# Mutating a minibinder against a DUF3060 protein

The target was a DUF3060 domain-containing protein from Pseudoleptotrichia goodfellowii.

Target sequence: MFPTVISILMHKIRKQKTAVKKAKSTKGKKIVINGASITKTVTLNGESLEITGASNHITVKGNVSSLTVNGADNTVTLDSVSSINVYGTSNKIYYKTAPSKSGKPSISVTGADSTVSKR

Starting binder: SDEILLEAIKKNLQAILDILEQAEENIEEPNAKELIKIHKKAAKALIKAMLAIADHLKDKKLKKFILKEIKKLKKKVEEIFKKLLKKVDDKDND

Modelled complex:
Amino acid sequence: MFPTVISILMHKIRKQKTAVKKAKSTKGKKIVINGASITKTVTLNGESLEITGASNHITVKGNVSSLTVNGADNTVTLDSVSSINVYGTSNKIYYKTAPSKSGKPSISVTGADSTVSKR
Amino acid sequence: SDEILLEAIKKNLQAILDILEQAEENIEEPNAKELIKIHKKAAKALIKAMLAIADHLKDKKLKKFILKEIKKLKKKVEEIFKKLLKKVDDKDND
């Protein structure tokens, strides 16, 4: 256990979160997948999906409002998605379409070597 | 914003903590060495992800502090897995 490093980092993150706490309530339903080396197929109908971890292989059928990926070496395959937010390293996201006229979701990628591709 | 990036770093940190607990629970498993190696690889990848996210922080003082703390975390995680794998190896020599 390494309580000093963890405590300092968690305290700094918690202090920042408390300053924002008054501003927003969240909307909509969110499905969360946390783990390592998970292989899973899920079906969504307008929900948001958050995946956190490493080396997960997630197939998502149906309509996804927002996908967020936090981690490393995750592969996510989607049908329809409105927005994709990727944080981390070497994540690979594939989508077929989006509800916009262009068929392209809004995409934000932060970190290194992650890709979002149309399939 | 830096707030969104810090939240992403926090989620990766929580995933690392969960992985460490899972690795420790697996010491008694017949395939403990293989399972703990998988957890080690995952934790190392998450630390790399945290460093990559932190490089995008806009506040220079915050960025410097967070990067330093993640590097300390990396060393501690490496130390923990080294001890876990030694413990598994010592049991195999019984």
């Amino acid at each position: 256990m390494f309580p000093t490093v963890i405590s300092i980092l968690m305290h700094k993150i918690r202090k920042q979160k408390t300053a924002v706490k008054k501003a927003k309530s969240t909307k909509g339903k969110k499905i969360v997948i946390n783990g390592a080396s998970i292989t899973k197929t899920v079906t969504l109908n307008g929900e948001s999906l958050e995946i956190t971890g490493a080396s997960n292989h997630i197939t998502v059928k149906g309509n996804v409002s927002s996908l967020t990926v936090n981690g490393a070496d995750n592969t996510v395959t989607l049908d329809s998605v409105s927005s994709i937010n990727v944080y981390g390293t070497s994540n690979k996201i594939y989508y077929k379409t989006a509800p916009s006229k262009s068929g392209k979701p809004s995409i934000s990628v932060t970190g290194a070597d992650s890709t979002v591709s149309k399939r | 914003s830096d707030e969104i990036l810090l939240e992403a770093i926090k989620k990766n940190l929580q995933a690392i903590l969960d992985i460490l607990e899972q690795a420790e629970e697996n010491i008694e498993e017949p395939n403990a060495k293989e399972l703990i190696k998988i957890h080690k690889k995952a934790a190392k990848a998450l630390i790399k992800a945290m460093l990559a996210i932190a490089d995008h922080l806009k506040d220079k003082k915050l960025k410097k502090f967070i990067l330093k703390e993640i590097k300390k975390l990396k060393k501690k995680v490496e130390e923990i897995f080294k001890k876990l794998l030694k413990k598994v190896d010592d049991k195999d020599n019984d």

All structures and binding outcomes here were computed predictions, and none was measured.

1. The first mutation, K48->R in the binder's second helix, left predicted binding essentially unchanged. Lysine had grazed the target's T89, whereas arginine formed a salt bridge with target D73. Water competes for exposed charges, which may explain why the new pair earned so little. The starting design remained the parent.

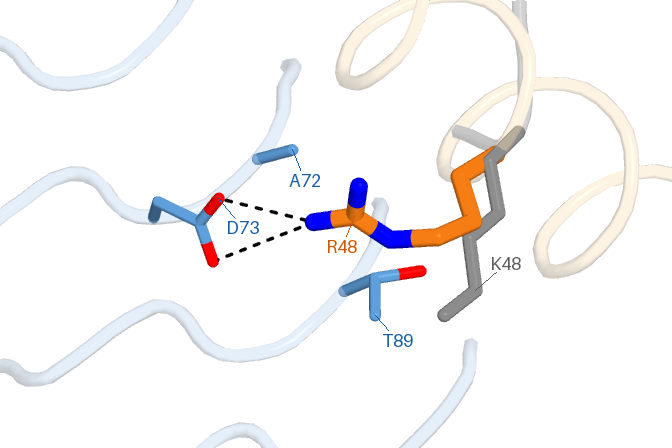
K48->R near target A72, D73 and T89, with the old side chain gray, the new one orange and target residues blue. The close-ups each come from a single predicted structure, whose polar contacts are dashed; the discussion ignores those that don't recur across predictions.

2. A15->F and L17->Q, both in the first helix, produced a large predicted gain. Alanine had only brushed target T52, but phenylalanine lay across N34, G35, A36, T52 and G53. Glutamine kept leucine's contacts with target F2 and I6. Glycine and alanine leave room for a flat ring to approach the backbone, so F15 was the likelier contributor, though neither mutation was tested alone. This design became the parent.

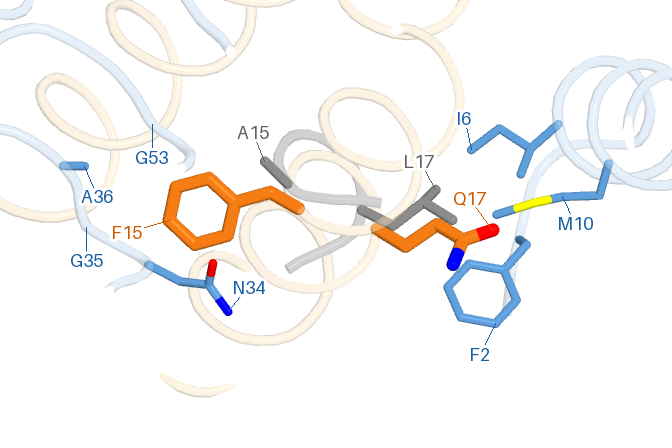
A15->F and L17->Q with target F2, I6, M10, N34, G35, A36 and G53.

3. With E3->D, L46->Y and L73->Q, the modelled interface deteriorated sharply, and the binder could no longer be placed reliably. In the parent, E3 had touched target V20, L46 had covered G53 and A54, and L73 had met V5 and I6. Tyrosine may have been too bulky, or glutamine too polar, but the causes could not be separated.

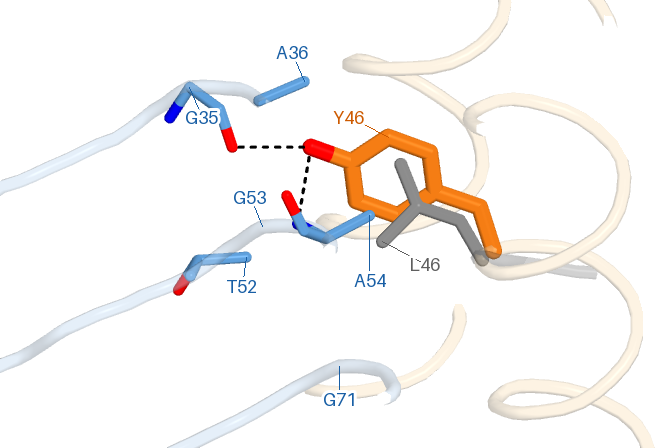
L46->Y beside target G35, A36, T52, G53, A54 and G71.

4. Pairing K10->L with A42->G was predicted to impair binding severely. Leucine kept lysine's contacts with target M10 and I13, added R14, and removed a positive charge near K17. In the second helix, alanine had lightly touched target A36 and A54, while glycine retained only a faint contact with A54. The parent stayed.

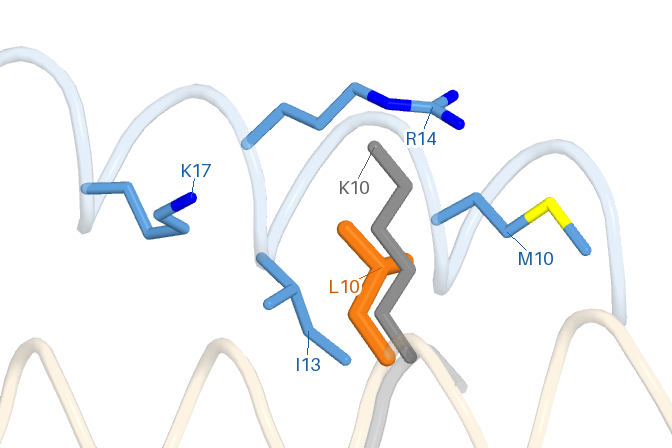
K10->L among target M10, I13, R14 and K17.

5. K10->L alone made no appreciable difference to predicted binding and was not kept. Leucine made the same contacts as in the previous round, which pointed to A42->G as the source of that loss, at least in that pairing. Glycine may have loosened the helix or left a gap where the methyl group had been.

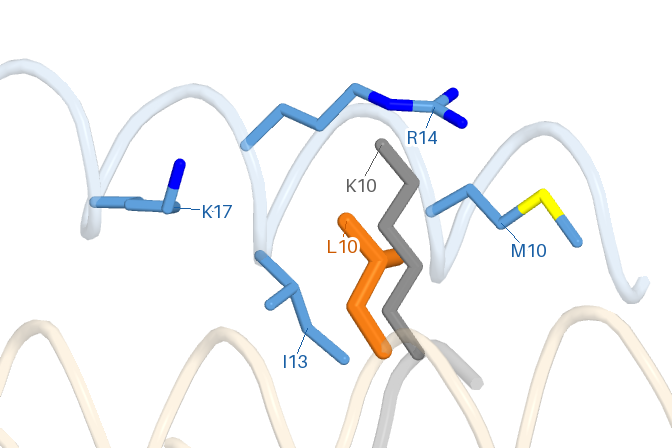
The single mutation K10->L with target M10, I13, R14 and K17.

6. The modelled interaction got weaker with L5->Q and K10->V. Leucine had rested against Y87 and T110 on the target's strands, but glutamine barely reached T110. Valine held target I13 and let go of M10. Both mutations gave up hydrophobic contact, so either could have contributed, and both were discarded.

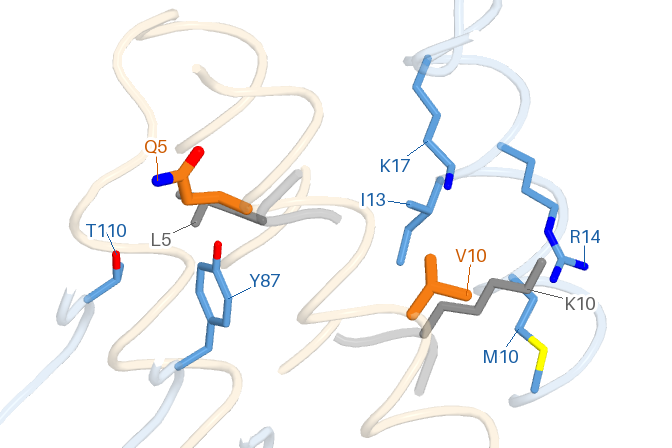
K10->V and L5->Q with target M10, I13, R14, K17, Y87 and T110.

7. L13->M, E69->M and K76->V brought a large predicted loss, and the binder shifted on the target. Of leucine's target partners I6, L9 and M10, methionine kept only L9. Position 69 exchanged target I8 and L9 for a glancing contact with I13, while position 76 had no consistent partner before or after. The fit along the target's helix seemed disturbed, though no single mutation could be blamed.

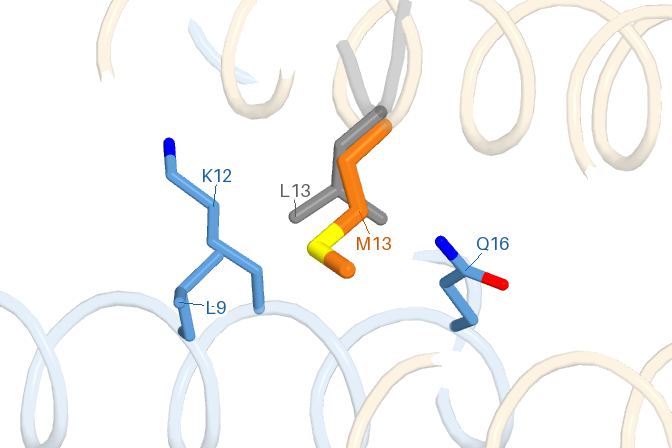
L13->M near target L9, K12 and Q16, with the old binder laid onto the new pose.

8. Next came L20->I and I80->V, and the modelled interface held level. Leucine had skimmed target I6, and I80 had lacked a regular partner. Both replacements reached F2 at the start of the target's helix, but these conservative hydrophobic swaps did not displace the parent.

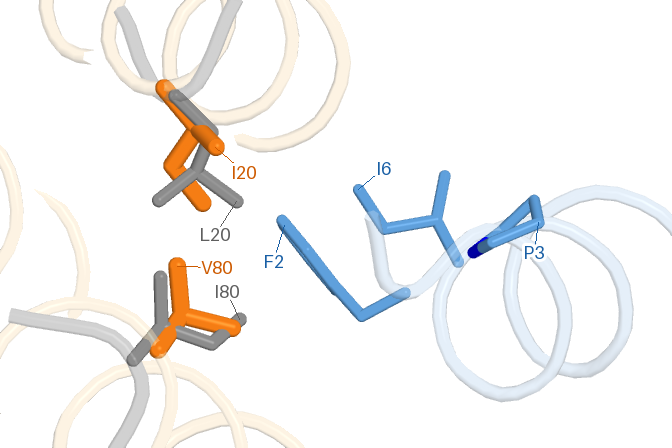
L20->I and I80->V around target F2, P3 and I6.

9. I4->M, E21->K and L62->W together gave neither a predicted gain nor a loss. Methionine loosened isoleucine's contact with target Y87, and position 21 stayed clear of the target. Tryptophan met the same target residues as leucine, K12 and Q16, so its extra bulk found no new partner.

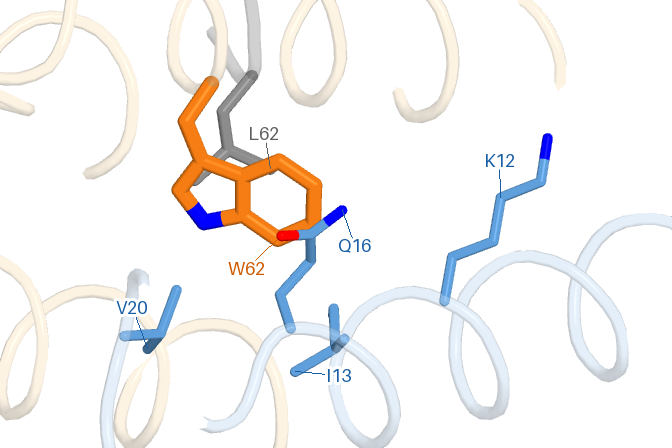
L62->W beside target K12, I13, Q16 and V20.

10. A single charge reversal in the first helix, E3->R, made the modelled interaction much weaker. Glutamate had touched target V20, whereas arginine was found at F2, at the opposite end of the target's helix. The salt bridge between binder E7 and target K17 also vanished. Arginine may have been unwelcome near the lysine-rich stretch around V20, encouraging a rearrangement. It was dropped.

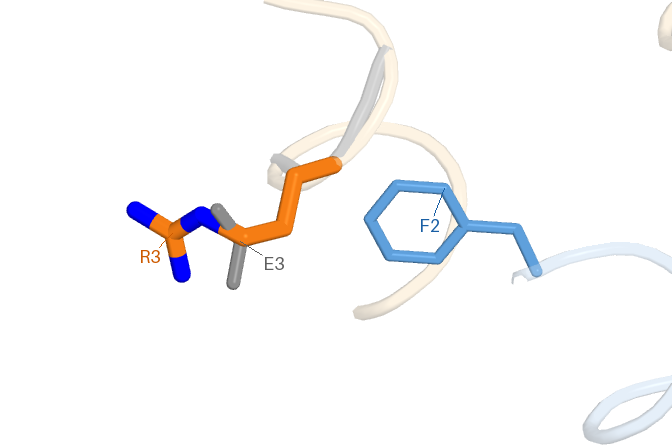
E3->R and target F2, with the old binder laid onto the new pose.

11. A8->M, also in the first helix, was predicted to improve binding. Alanine had touched only target Y87. Methionine kept that contact and added N70, with a backbone hydrogen bond as well, and binder N12 gained its own hydrogen bond to N70. The long, flexible side chain probably filled spare room over the target's strands, outweighing contacts lost along its helix. This became the new parent.

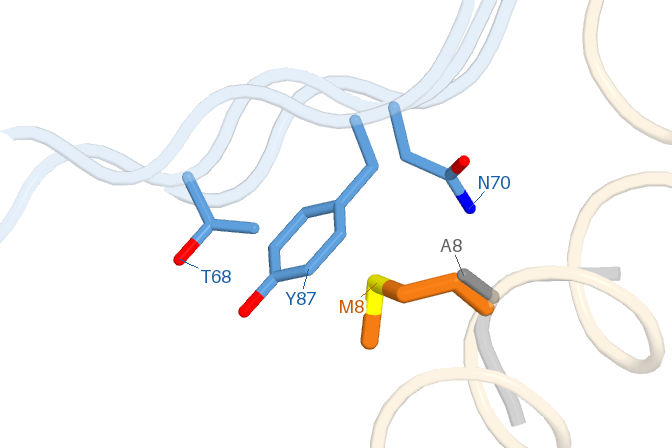
A8->M with target T68, N70 and Y87.

12. Under M8->A, K10->E and E69->D, the modelled interface deteriorated. Alanine kept target Y87, but positions 8 and 12 both lost their hydrogen bonds to N70. Glutamate at 10 replaced a potential repulsion from target R14 with salt bridges to R14 and K17, and aspartate preserved the bridge to target K12. The new charge pairs apparently could not make up for losing methionine, so the parent stood.

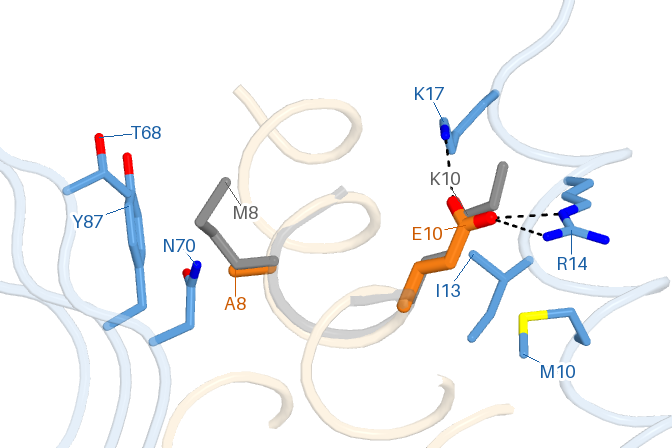
K10->E and M8->A with target M10, I13, R14, K17, T68, N70 and Y87.

13. Predicted binding stayed about the same with K10->L, E69->D and K76->E. Leucine again met target M10, I13 and R14, and aspartate remained paired with K12. Lysine 76 had touched target V5, while glutamate added P3 and hydrogen bonds to the backbone of T4 and V5. An acid suits the free amide groups at the start of a helix, yet the combination offered no advantage.

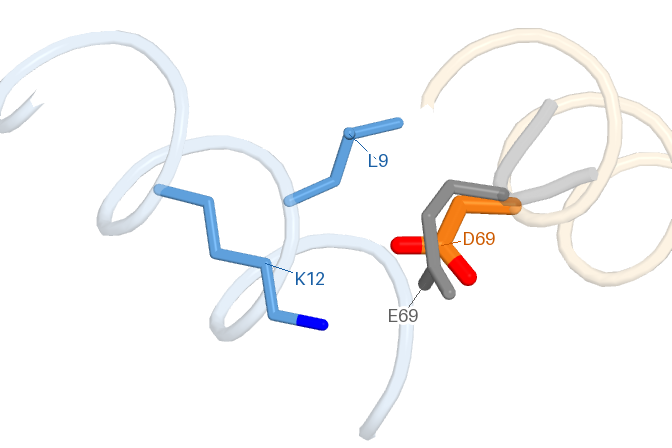
E69->D beside target L9 and K12.

14. E24->Q, K48->N and F65->M had little net effect on the modelled interaction. Position 24 lost target F2, and position 48 drew back from T89. Methionine took over phenylalanine's contacts with target K12 and Q16, suggesting that an aromatic ring was dispensable there. None was carried forward.

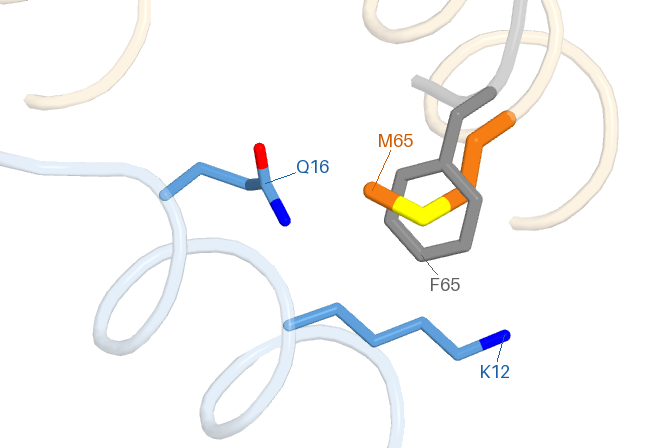
F65->M against target K12 and Q16.

15. With H39->K and K76->E, predicted binding held steady. Neither residue at 39 engaged the target consistently. Glutamate 76 again bonded to the backbone of target T4 and V5, perhaps only replacing bonds to water, and the parent was retained.

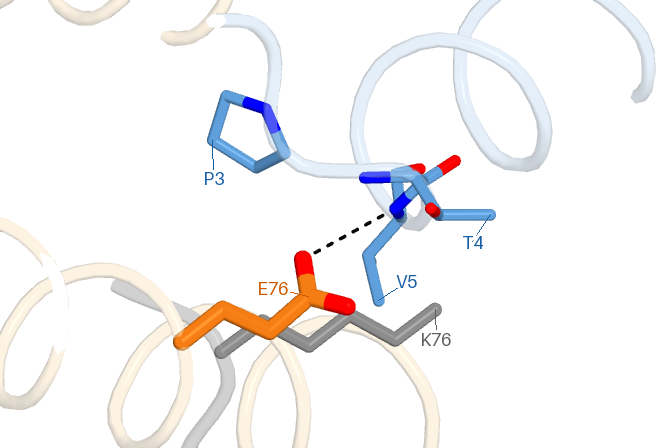
K76->E near target P3, T4 and V5.

16. On its own, E69->D was predicted to be neutral and was set aside. The shorter acid in the third helix lost target L9 but kept the salt bridge to K12. Either length seemed to serve, making this mutation an unlikely cause of the loss in round 12.

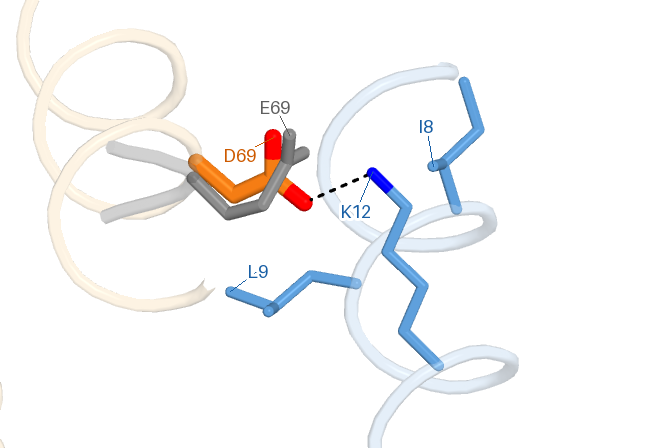
E69->D with target I8, L9 and K12.

17. L13->A, A45->L and K83->I made the modelled interaction stronger. Leucine 45 turned alanine's faint contacts with target A54, A72 and D73 into firm ones. Alanine 13 only grazed target I6, L9 and M10, where leucine had sat snugly, and position 83 stayed away from the target. Better filling at 45 was the most direct explanation, although it was never isolated. All three mutations passed into the new parent.

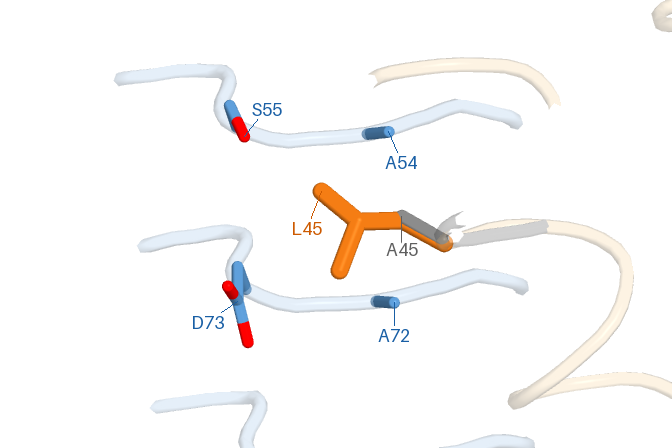
A45->L among target A54, S55, A72 and D73.

18. E7->K, in the first helix, left the modelled interface about as good as before. Glutamate had paired with target K17 in earlier designs, but it had no lasting partner in this parent, and lysine found none either. That probably explained why the reversal was tolerated. The parent was kept.

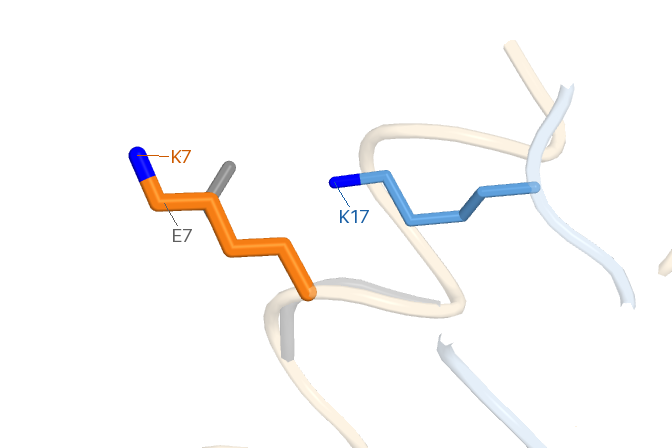
E7->K and target K17.

The best design was the one from round 17, carrying A8->M, L13->A, A15->F, L17->Q, A45->L and K83->I. Its modelled interface was confident and far better than the starting one.

Final binder: SDEILLEMIKKNAQFIQDILEQAEENIEEPNAKELIKIHKKAAKLLIKAMLAIADHLKDKKLKKFILKEIKKLKKKVEEIFKILLKKVDDKDND

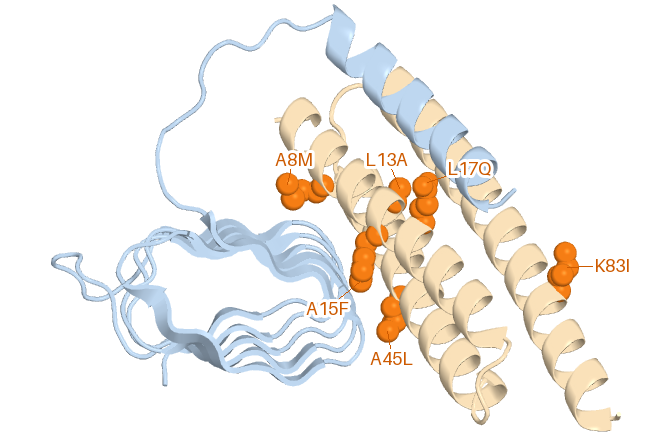
The final complex, with the target pale blue, the binder pale orange and side chains that differ from the start as orange spheres.

For this target, the predictions favored hydrophobic side chains that filled space over the strands and their loops. Binder M8 against target N70 and Y87 had the cleanest support. F15 over target G35, A36 and G53, and L45 against A54, A72 and D73, each arrived alongside other mutations. Around them, binder I4, L5, L46, A49 and I53 supplied further nonpolar contact, while N12 hydrogen-bonded to target N70 and K11 paired with E50.

Along the target's helix, the predictions tolerated more variety: lysine or leucine at binder position 10, alanine at 13, glutamine at 17, and either acid at 69 opposite target K12. Extra salt bridges and hydrogen bonds there brought no evident gain. The results argued against arginine at binder position 3 and, by inference, glycine at 42. With less certainty, they also disfavored glutamine at 5 or 73, methionine at 13 and tyrosine at 46, each seen only in a combination with a predicted loss.